A helical minibinder against a saposin B-type domain protein

The target was a saposin B-type domain-containing protein from Strongyloidea nematodes, and the sequence used may represent only one domain of it.

Target sequence: MFGVVLVLSLLFLQSSPQNYDMECLWCINVVYSAQDYFGDDIVNATNQQLDDYFNQECRLDRIKSPLLSAVCYEMFQNHQDALFKDLRQNASALQTCLDCGFCETS

Starting binder, 90 residues: MIDEKEIEIIERLHKRQFEKFLKKLKALFKLAKIVIKLIKNNSKGNSKEAIKILKKIFKALEFAFFEFYQFLQLYLRFLKHIKKKKKKKN

Predicted structure:
Amino acid sequence: MFGVVLVLSLLFLQSSPQNYDMECLWCINVVYSAQDYFGDDIVNATNQQLDDYFNQECRLDRIKSPLLSAVCYEMFQNHQDALFKDLRQNASALQTCLDCGFCETS
Amino acid sequence: MIDEKEIEIIERLHKRQFEKFLKKLKALFKLAKIVIKLIKNNSKGNSKEAIKILKKIFKALEFAFFEFYQFLQLYLRFLKHIKKKKKKKN
Repeated sequence: MFGVVLVLSLLFLQSSPQNYDMECLWCINVVYSAQDYFGDDIVNATNQQLDDYFNQECRLDRIKSPLLSAVCYEMFQNHQDALFKDLRQNASALQTCLDCGFCETS
Repeated sequence: MIDEKEIEIIERLHKRQFEKFLKKLKALFKLAKIVIKLIKNNSKGNSKEAIKILKKIFKALEFAFFEFYQFLQLYLRFLKHIKKKKKKKN
């Protein structure tokens, strides 16, 4: 227990630029959350159900994670057609985030 | 179906982002260390400006730790999601 806390503290002592990979990982998390929420019914989700979900979900993340909220809104507001299509086709989270432009192959 | 290739790609992204956090924290602590030494030596006679810079560095550290905490929560959510998919398929 103490050794784990010490290692985590030492890892906090290092620095690197924040960039594109973090946005990709946040996008994947947003897709996972939607997939978990709708479950198997996601293929039958209406545009209204998806609109309601993302309006609430993007707002709820704002206070805890400004970056997650910003990525959630960007996906919902500016990439909605690709997002909703891939969610209803039950595409993987990685494929969805590639199609929305948040992730890159290699 | 567990797509193991996609899981490996996502794990690699997490590792790469973790390494970026490590580099950022190292650079901020090195910079703070330099400024603290400058203040202790007081050789320039303008410790007020050095203290302002140090405060900005600590603010950047605070934000970097907050982002790292969010990254750790992201990774835990990823592991939980993968575990859920394995249970549903079994």

The site centred on a target helix bearing nonpolar Met22, Leu25, Trp26, Ile28 and Tyr32, with polar Asn29 among them and acidic Asp21 and Asp36 at either end. The binder laid two helices against this surface. All structures and effects on binding described here were computed, not measured. Each step introduced mutations into the baseline, the best design up to that point.

1. K26S+H81Y replaced the binder's Lys26, which had no lasting target contact, and His81, which lay against target Tyr32 and hydrogen-bonded to Asp36. The pair was predicted to be neutral and was not kept. In a shifted pose, Tyr81 touched target Tyr32, Ser33 and Asp36 without that hydrogen bond. A new salt bridge from binder Lys84 to target Asp36 may have offset the loss.

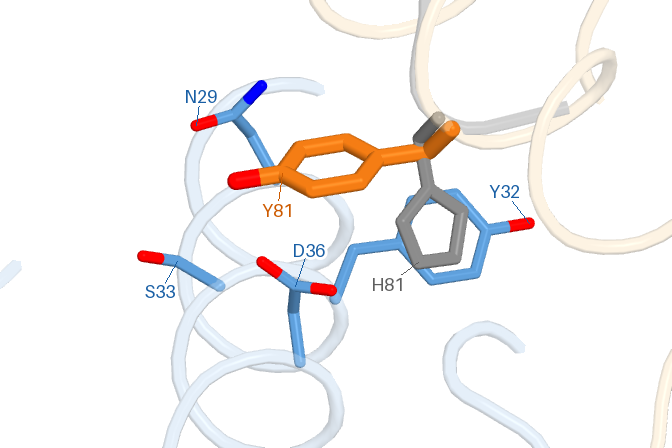
H81Y is shown with the old side chain gray, the new one orange, and target Asn29, Tyr32, Ser33 and Asp36 blue. Throughout, dashed lines are the polar contacts of just the one model drawn; a bond that most other predictions lack is treated as absent in the text.

2. L25I+F65L altered two binder residues that made no persistent contact with the target. Predicted affinity was about the same, and the baseline stood. Neither replacement reached the target, although the pose moved and binder Leu74 left target Met22.

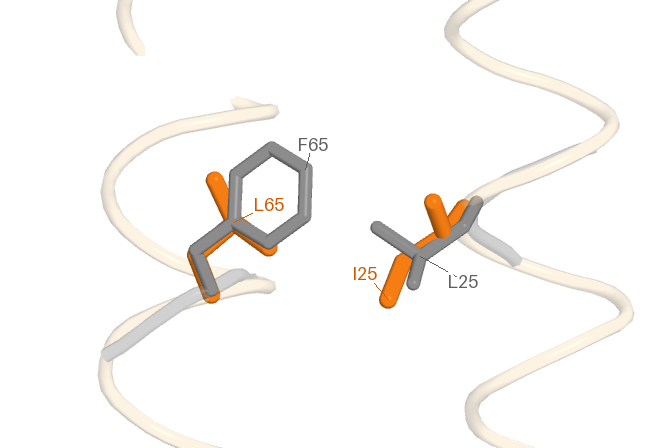
L25I+F65L is shown with no target residue near enough to draw.

3. K23I+F66Y changed the binder's Lys23, outside the interface, and Phe66, which rested on target Pro66. This was expected neither to help nor to hurt, and was set aside. Tyr66 hydrogen-bonded to the backbone of target Lys64, apparently an even exchange for the lost packing.

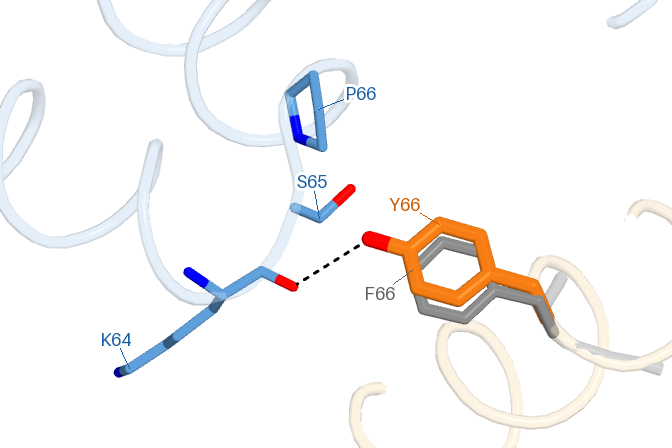
F66Y appears beside target Lys64, Ser65 and Pro66.

4. L13D+F18M replaced binder Leu13, which packed against target Leu25, and Phe18, which had no regular target partner. Predicted affinity was far lower, and the pair was discarded. No reliable bound arrangement emerged. A carboxylate would plausibly be costly to bury against leucine, but losing Phe18 might also have disturbed the binder's own packing.

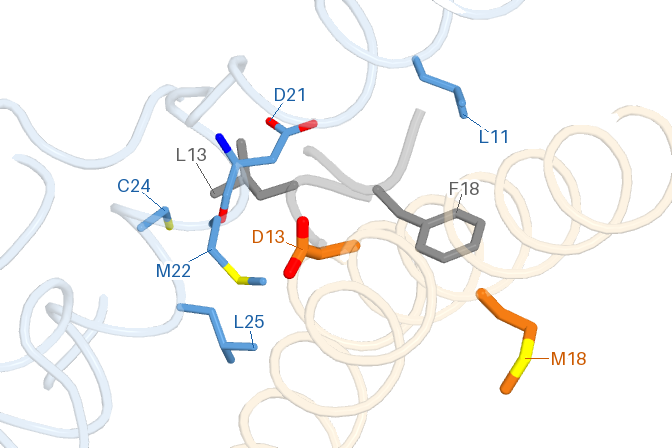
L13D+F18M is drawn with target Leu11, Asp21, Met22, Cys24 and Leu25.

5. E6R+F68G altered binder Glu6, which hydrogen-bonded to target Ser92 and touched Leu94, and binder Phe68, which lay off the interface. The combination was predicted to be strongly deleterious and was dropped. The complex was too uncertain for contacts to be assigned. Either the charge reversal or the glycine, which tends to destabilize helices, could have been responsible.

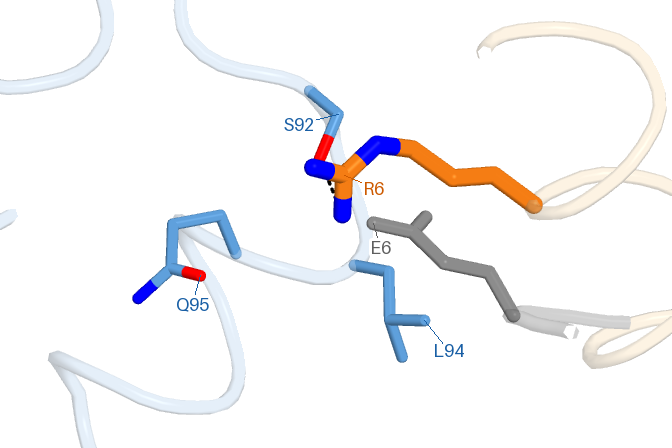
E6R is shown near target Ser92, Leu94 and Gln95.

6. L13V+F18I again changed binder Leu13, the partner of target Leu25, together with the noncontacting Phe18. These mutations were expected to hurt severely, so the baseline remained. No dependable pose was found. Since both replacements were nonpolar, hydrophobicity alone seemed insufficient: size, shape or the poorer helix propensity of a residue such as valine may have mattered.

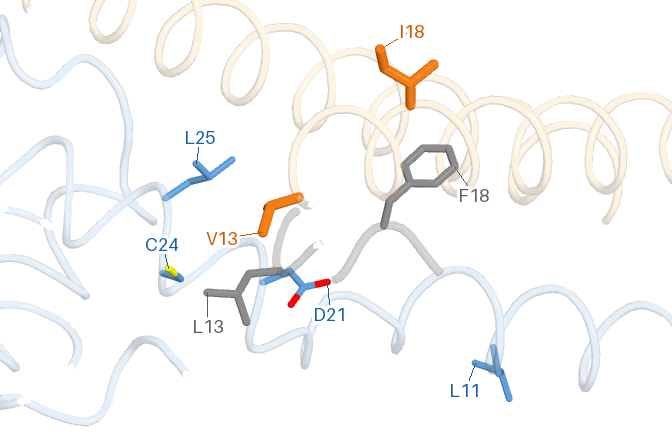
L13V+F18I appears with target Leu11, Asp21, Cys24 and Leu25.

7. K24Q+K30F replaced binder Lys24, which grazed target Gln14, and Lys30, which had no stable target contact. Predicted affinity was higher, and this design became the baseline. Neither new residue engaged the target steadily, but the pose shifted, bringing binder Ala27 and Leu28 onto target Phe12, and binder Leu31 onto target Ser9. The benefit was probably indirect and could not be assigned to either mutation.

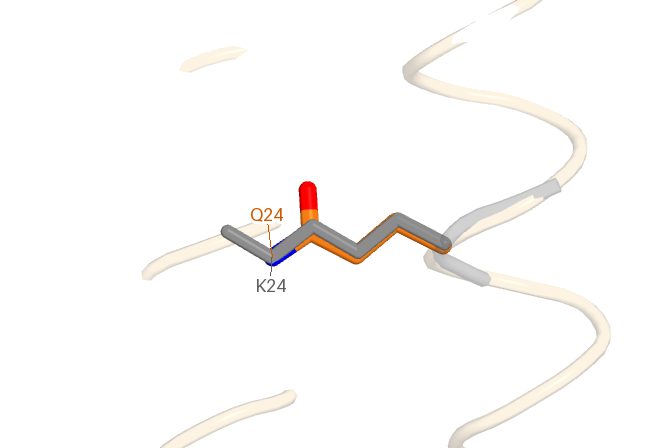
K24Q is shown with the old binder overlaid on the new pose and no target residue in range.

8. L74F+H81R changed binder Leu74, which sat among target Met22, Leu25, Trp26 and Asn29, and binder His81, which met target Tyr32 and Asp36. The pair was predicted to be strongly beneficial and was carried forward. As the pose adjusted, Phe74 spanned target Leu25, Trp26, Ile28, Asn29 and Tyr32. Arg81 stayed against target Tyr32, hydrogen-bonded to Gln35 and formed a salt bridge with Asp36, while binder Glu6 switched its hydrogen bond from target Ser92 to Tyr32. The ring probably covered the nonpolar patch more fully and the arginine complemented its acidic edge, though their shares were not separated.

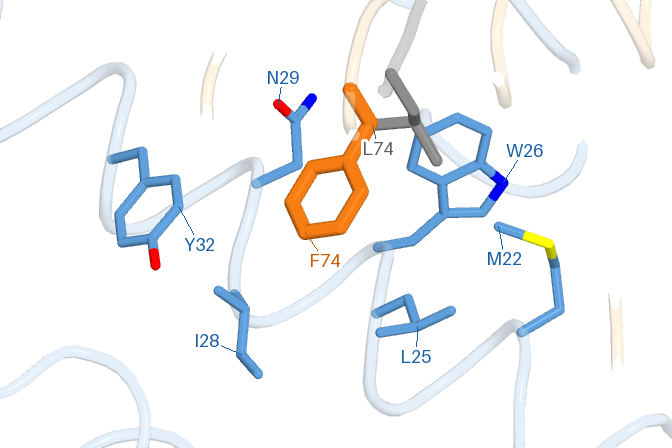
L74F is drawn among target Met22, Leu25, Trp26, Ile28, Asn29 and Tyr32.

9. H14F+I53L altered binder His14, which brushed target Leu25, and binder Ile53, which touched target Leu6. With predicted affinity essentially unchanged, neither was retained. Phe14 settled against target Leu25, and Leu53 met target Leu6 and Ser9. Binder Ile10 meanwhile lost its contact with target Leu25, suggesting that packing was merely redistributed.

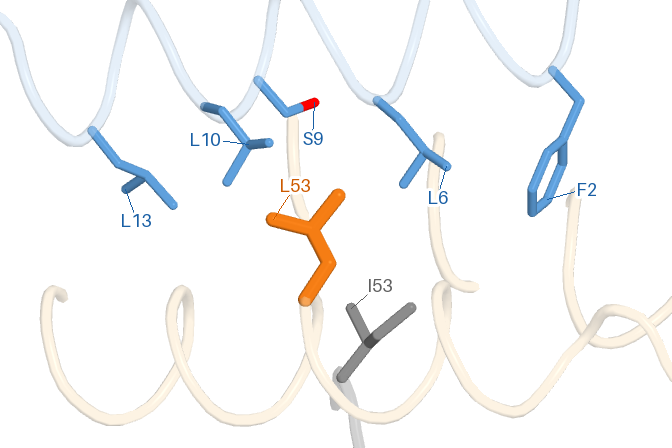
I53L appears with target Phe2, Leu6, Ser9, Leu10 and Leu13.

10. A27T+L31A replaced binder Ala27, by then without a steady partner, and Leu31, which leaned on target Ser9. This step was expected to hurt greatly and was rejected. Thr27 met target Leu10 and Ala31 met target Val7. Elsewhere, binder Lys20 lost its salt bridge to target Asp21, and binder Phe21 left target Met22. Repacking along the target's N-terminal helix may thus have come at the expense of the central site.

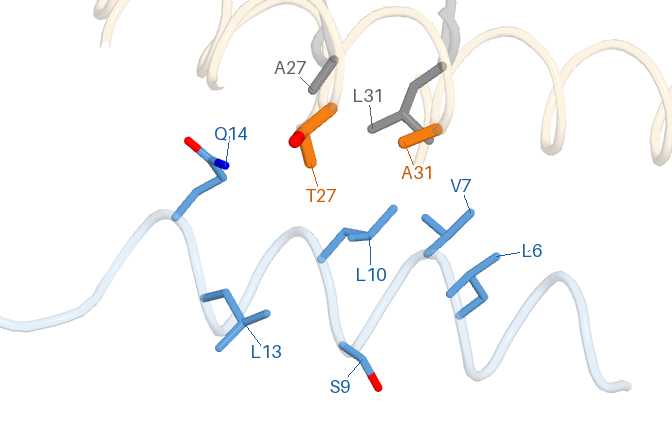
A27T+L31A is shown with target Leu6, Val7, Ser9, Leu10, Leu13 and Gln14.

11. I9F+L22V changed binder Ile9, which contacted target Leu94, and binder Leu22, outside the interface. The pair was predicted to be deleterious and was not adopted. Phe9 reached target Glu104 and Thr105 as well as Leu94, but binder Glu6 lost its hydrogen bonds to target Tyr32 and the Leu94 backbone. The ring may have displaced its neighbours, or Val22 may have weakened the binder helix.

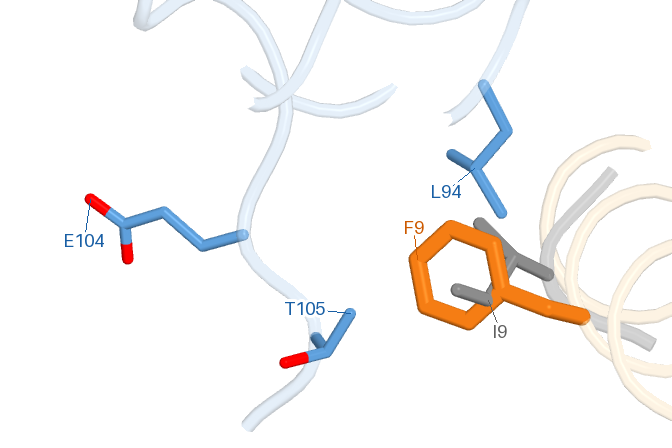
I9F is drawn beside target Leu94, Glu104 and Thr105.

12. M1K+Q70Y replaced binder Met1, which skimmed target Ser92, and Gln70, which lay against target Trp26 and Lys64. Predicted affinity was much lower, leaving the baseline in place. Lys1 found no lasting partner. Tyr70 hydrogen-bonded to the backbone of target Lys64 and packed against Lys64, Ser65 and Leu68, but left Trp26. Those new contacts may have been a poor substitute for one in the central patch.

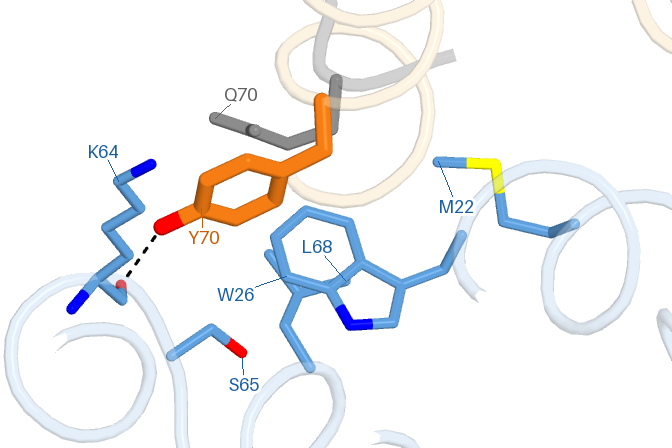
Q70Y appears with target Met22, Trp26, Lys64, Ser65 and Leu68.

13. L38I+Q70T altered binder Leu38, which rested on target Phe2, and Gln70, the neighbour of target Trp26 and Lys64. The change was expected to hurt and was discarded. Thr70 kept both partners and added a hydrogen bond to the Lys64 backbone, whereas Ile38 lost target Phe2. That loss was a plausible cause, as was placing two β-branched residues in helices.

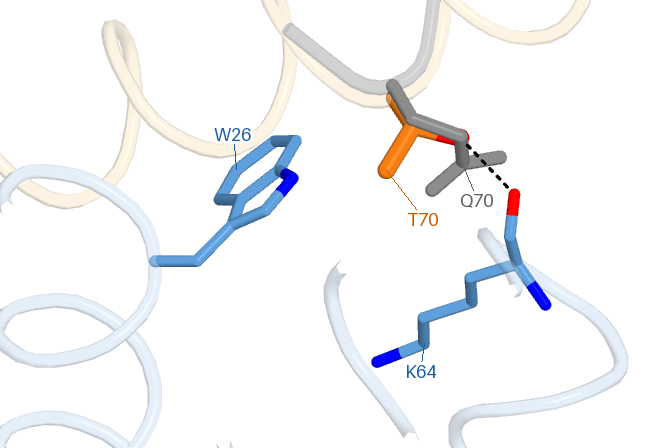
Q70T is shown with target Trp26 and Lys64.

14. I34A+F74L shortened the binder's noncontacting Ile34 and reverted Phe74, which covered target Leu25, Trp26, Ile28, Asn29 and Tyr32. Together they were predicted to be strongly deleterious, and the baseline held. Leu74 failed to reach target Ile28 and Tyr32. This supported a role for the aromatic ring, although I34A might also have cost the binder internal packing.

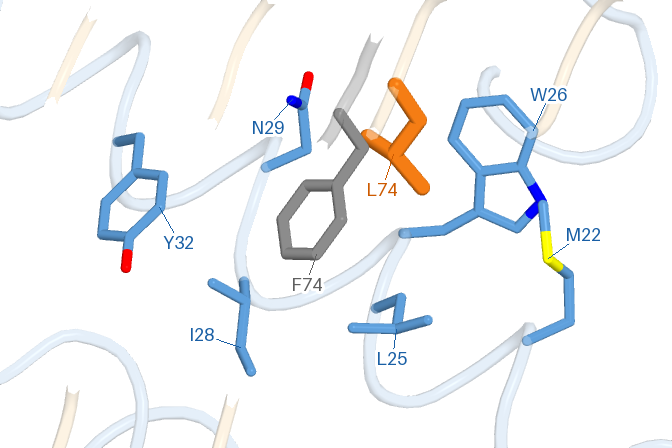
F74L is drawn among target Met22, Leu25, Trp26, Ile28, Asn29 and Tyr32.

15. Q24E+F66S changed binder Gln24, which had no regular target contact, and Phe66, which now lay on target Lys64. The result was predicted to be neutral and was not carried forward. Glu24 stayed off the interface, and Ser66 only grazed target Lys64. As in step 3, the packing at binder position 66 seemed dispensable.

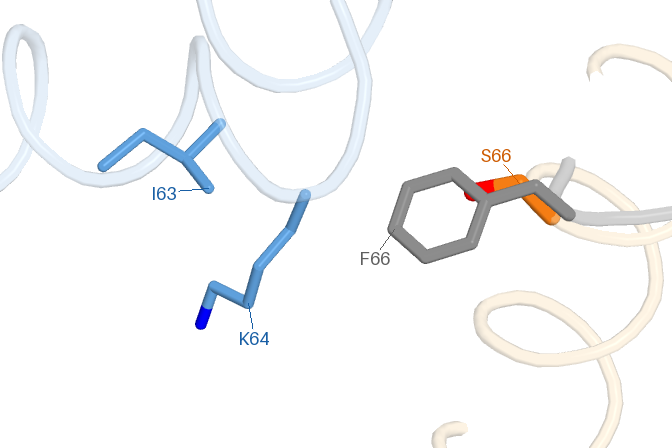
F66S appears beside target Ile63 and Lys64.

16. M1F+I10G replaced binder Met1, in marginal contact with target Ser92, and Ile10, which packed against target Leu25 and Ile28. Predicted affinity was lower, and the pair was dropped. Phe1 remained marginal, Gly10 made no steady contact, and the pose shifted. Lost nonpolar packing and a more flexible helix were likely explanations.

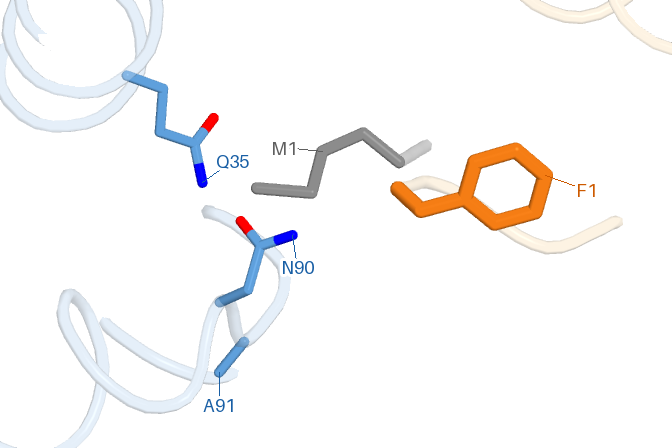
M1F is shown with target Gln35, Asn90 and Ala91.

17. K5S+L31F altered binder Lys5, which lay along target Leu94 and Thr105, and binder Leu31, which touched target Ser9. These mutations were expected to hurt badly and were not kept. Ser5 lost both partners, and Phe31 scarcely reached target Ser9. Serine was perhaps too short and phenylalanine poorly shaped for its place, but neither was tested alone.

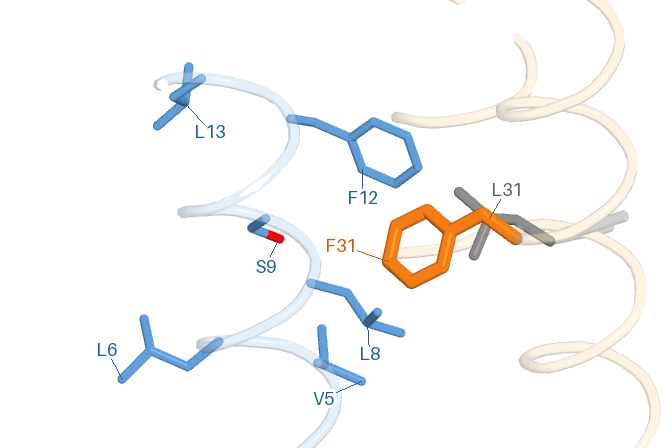
L31F is drawn with target Val5, Leu6, Leu8, Ser9, Phe12 and Leu13.

The best design was the baseline established in step 8, carrying K24Q+K30F+L74F+H81R. Its predicted affinity was far higher than that of the starting binder, and its interface was modelled with confidence.

Final binder: MIDEKEIEIIERLHKRQFEKFLKQLKALFFLAKIVIKLIKNNSKGNSKEAIKILKKIFKALEFAFFEFYQFLQFYLRFLKRIKKKKKKKN

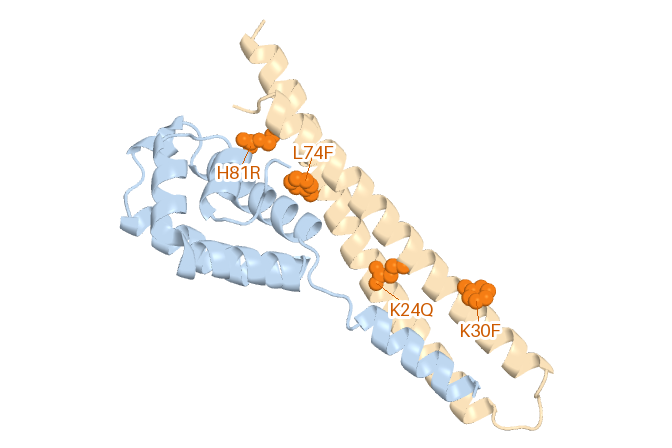
The final complex is shown with the target pale blue, the binder pale orange and the side chains of K24Q+K30F+L74F+H81R as orange spheres.

The predictions favored a binder that covered the target's nonpolar patch and matched the acids at its ends. Phenylalanine at binder position 74 spanned the target surface from Leu25 to Tyr32, supported by the binder's aliphatic Ile10 and Leu13 and by Gln70 against target Trp26. Basic side chains flanked this centre, with binder Arg77 and Arg81 at target Asp36, and binder Arg16 and Lys20 at target Asp21, although of these only position 81 was varied. Farther out, the favored design kept binder Lys5, Glu6 and Ile9 around target Leu94, and leucines 31 and 38 against the target's N-terminal helix. Binder Gln24 and Phe30 seemed to help indirectly as a pair, while position 66 tolerated both large and small side chains.

Because mutations came in pairs, the cautions were inferences. The predictions disfavored glycine in the binder helices, shorter side chains at positions 5, 10, 13 or 74, charge reversal at 6, aromatic bulk at 9 or 70, and the replacements tried for Phe18, Leu31 and Leu38. New peripheral contacts generally brought no predicted gain when established ones were given up for them.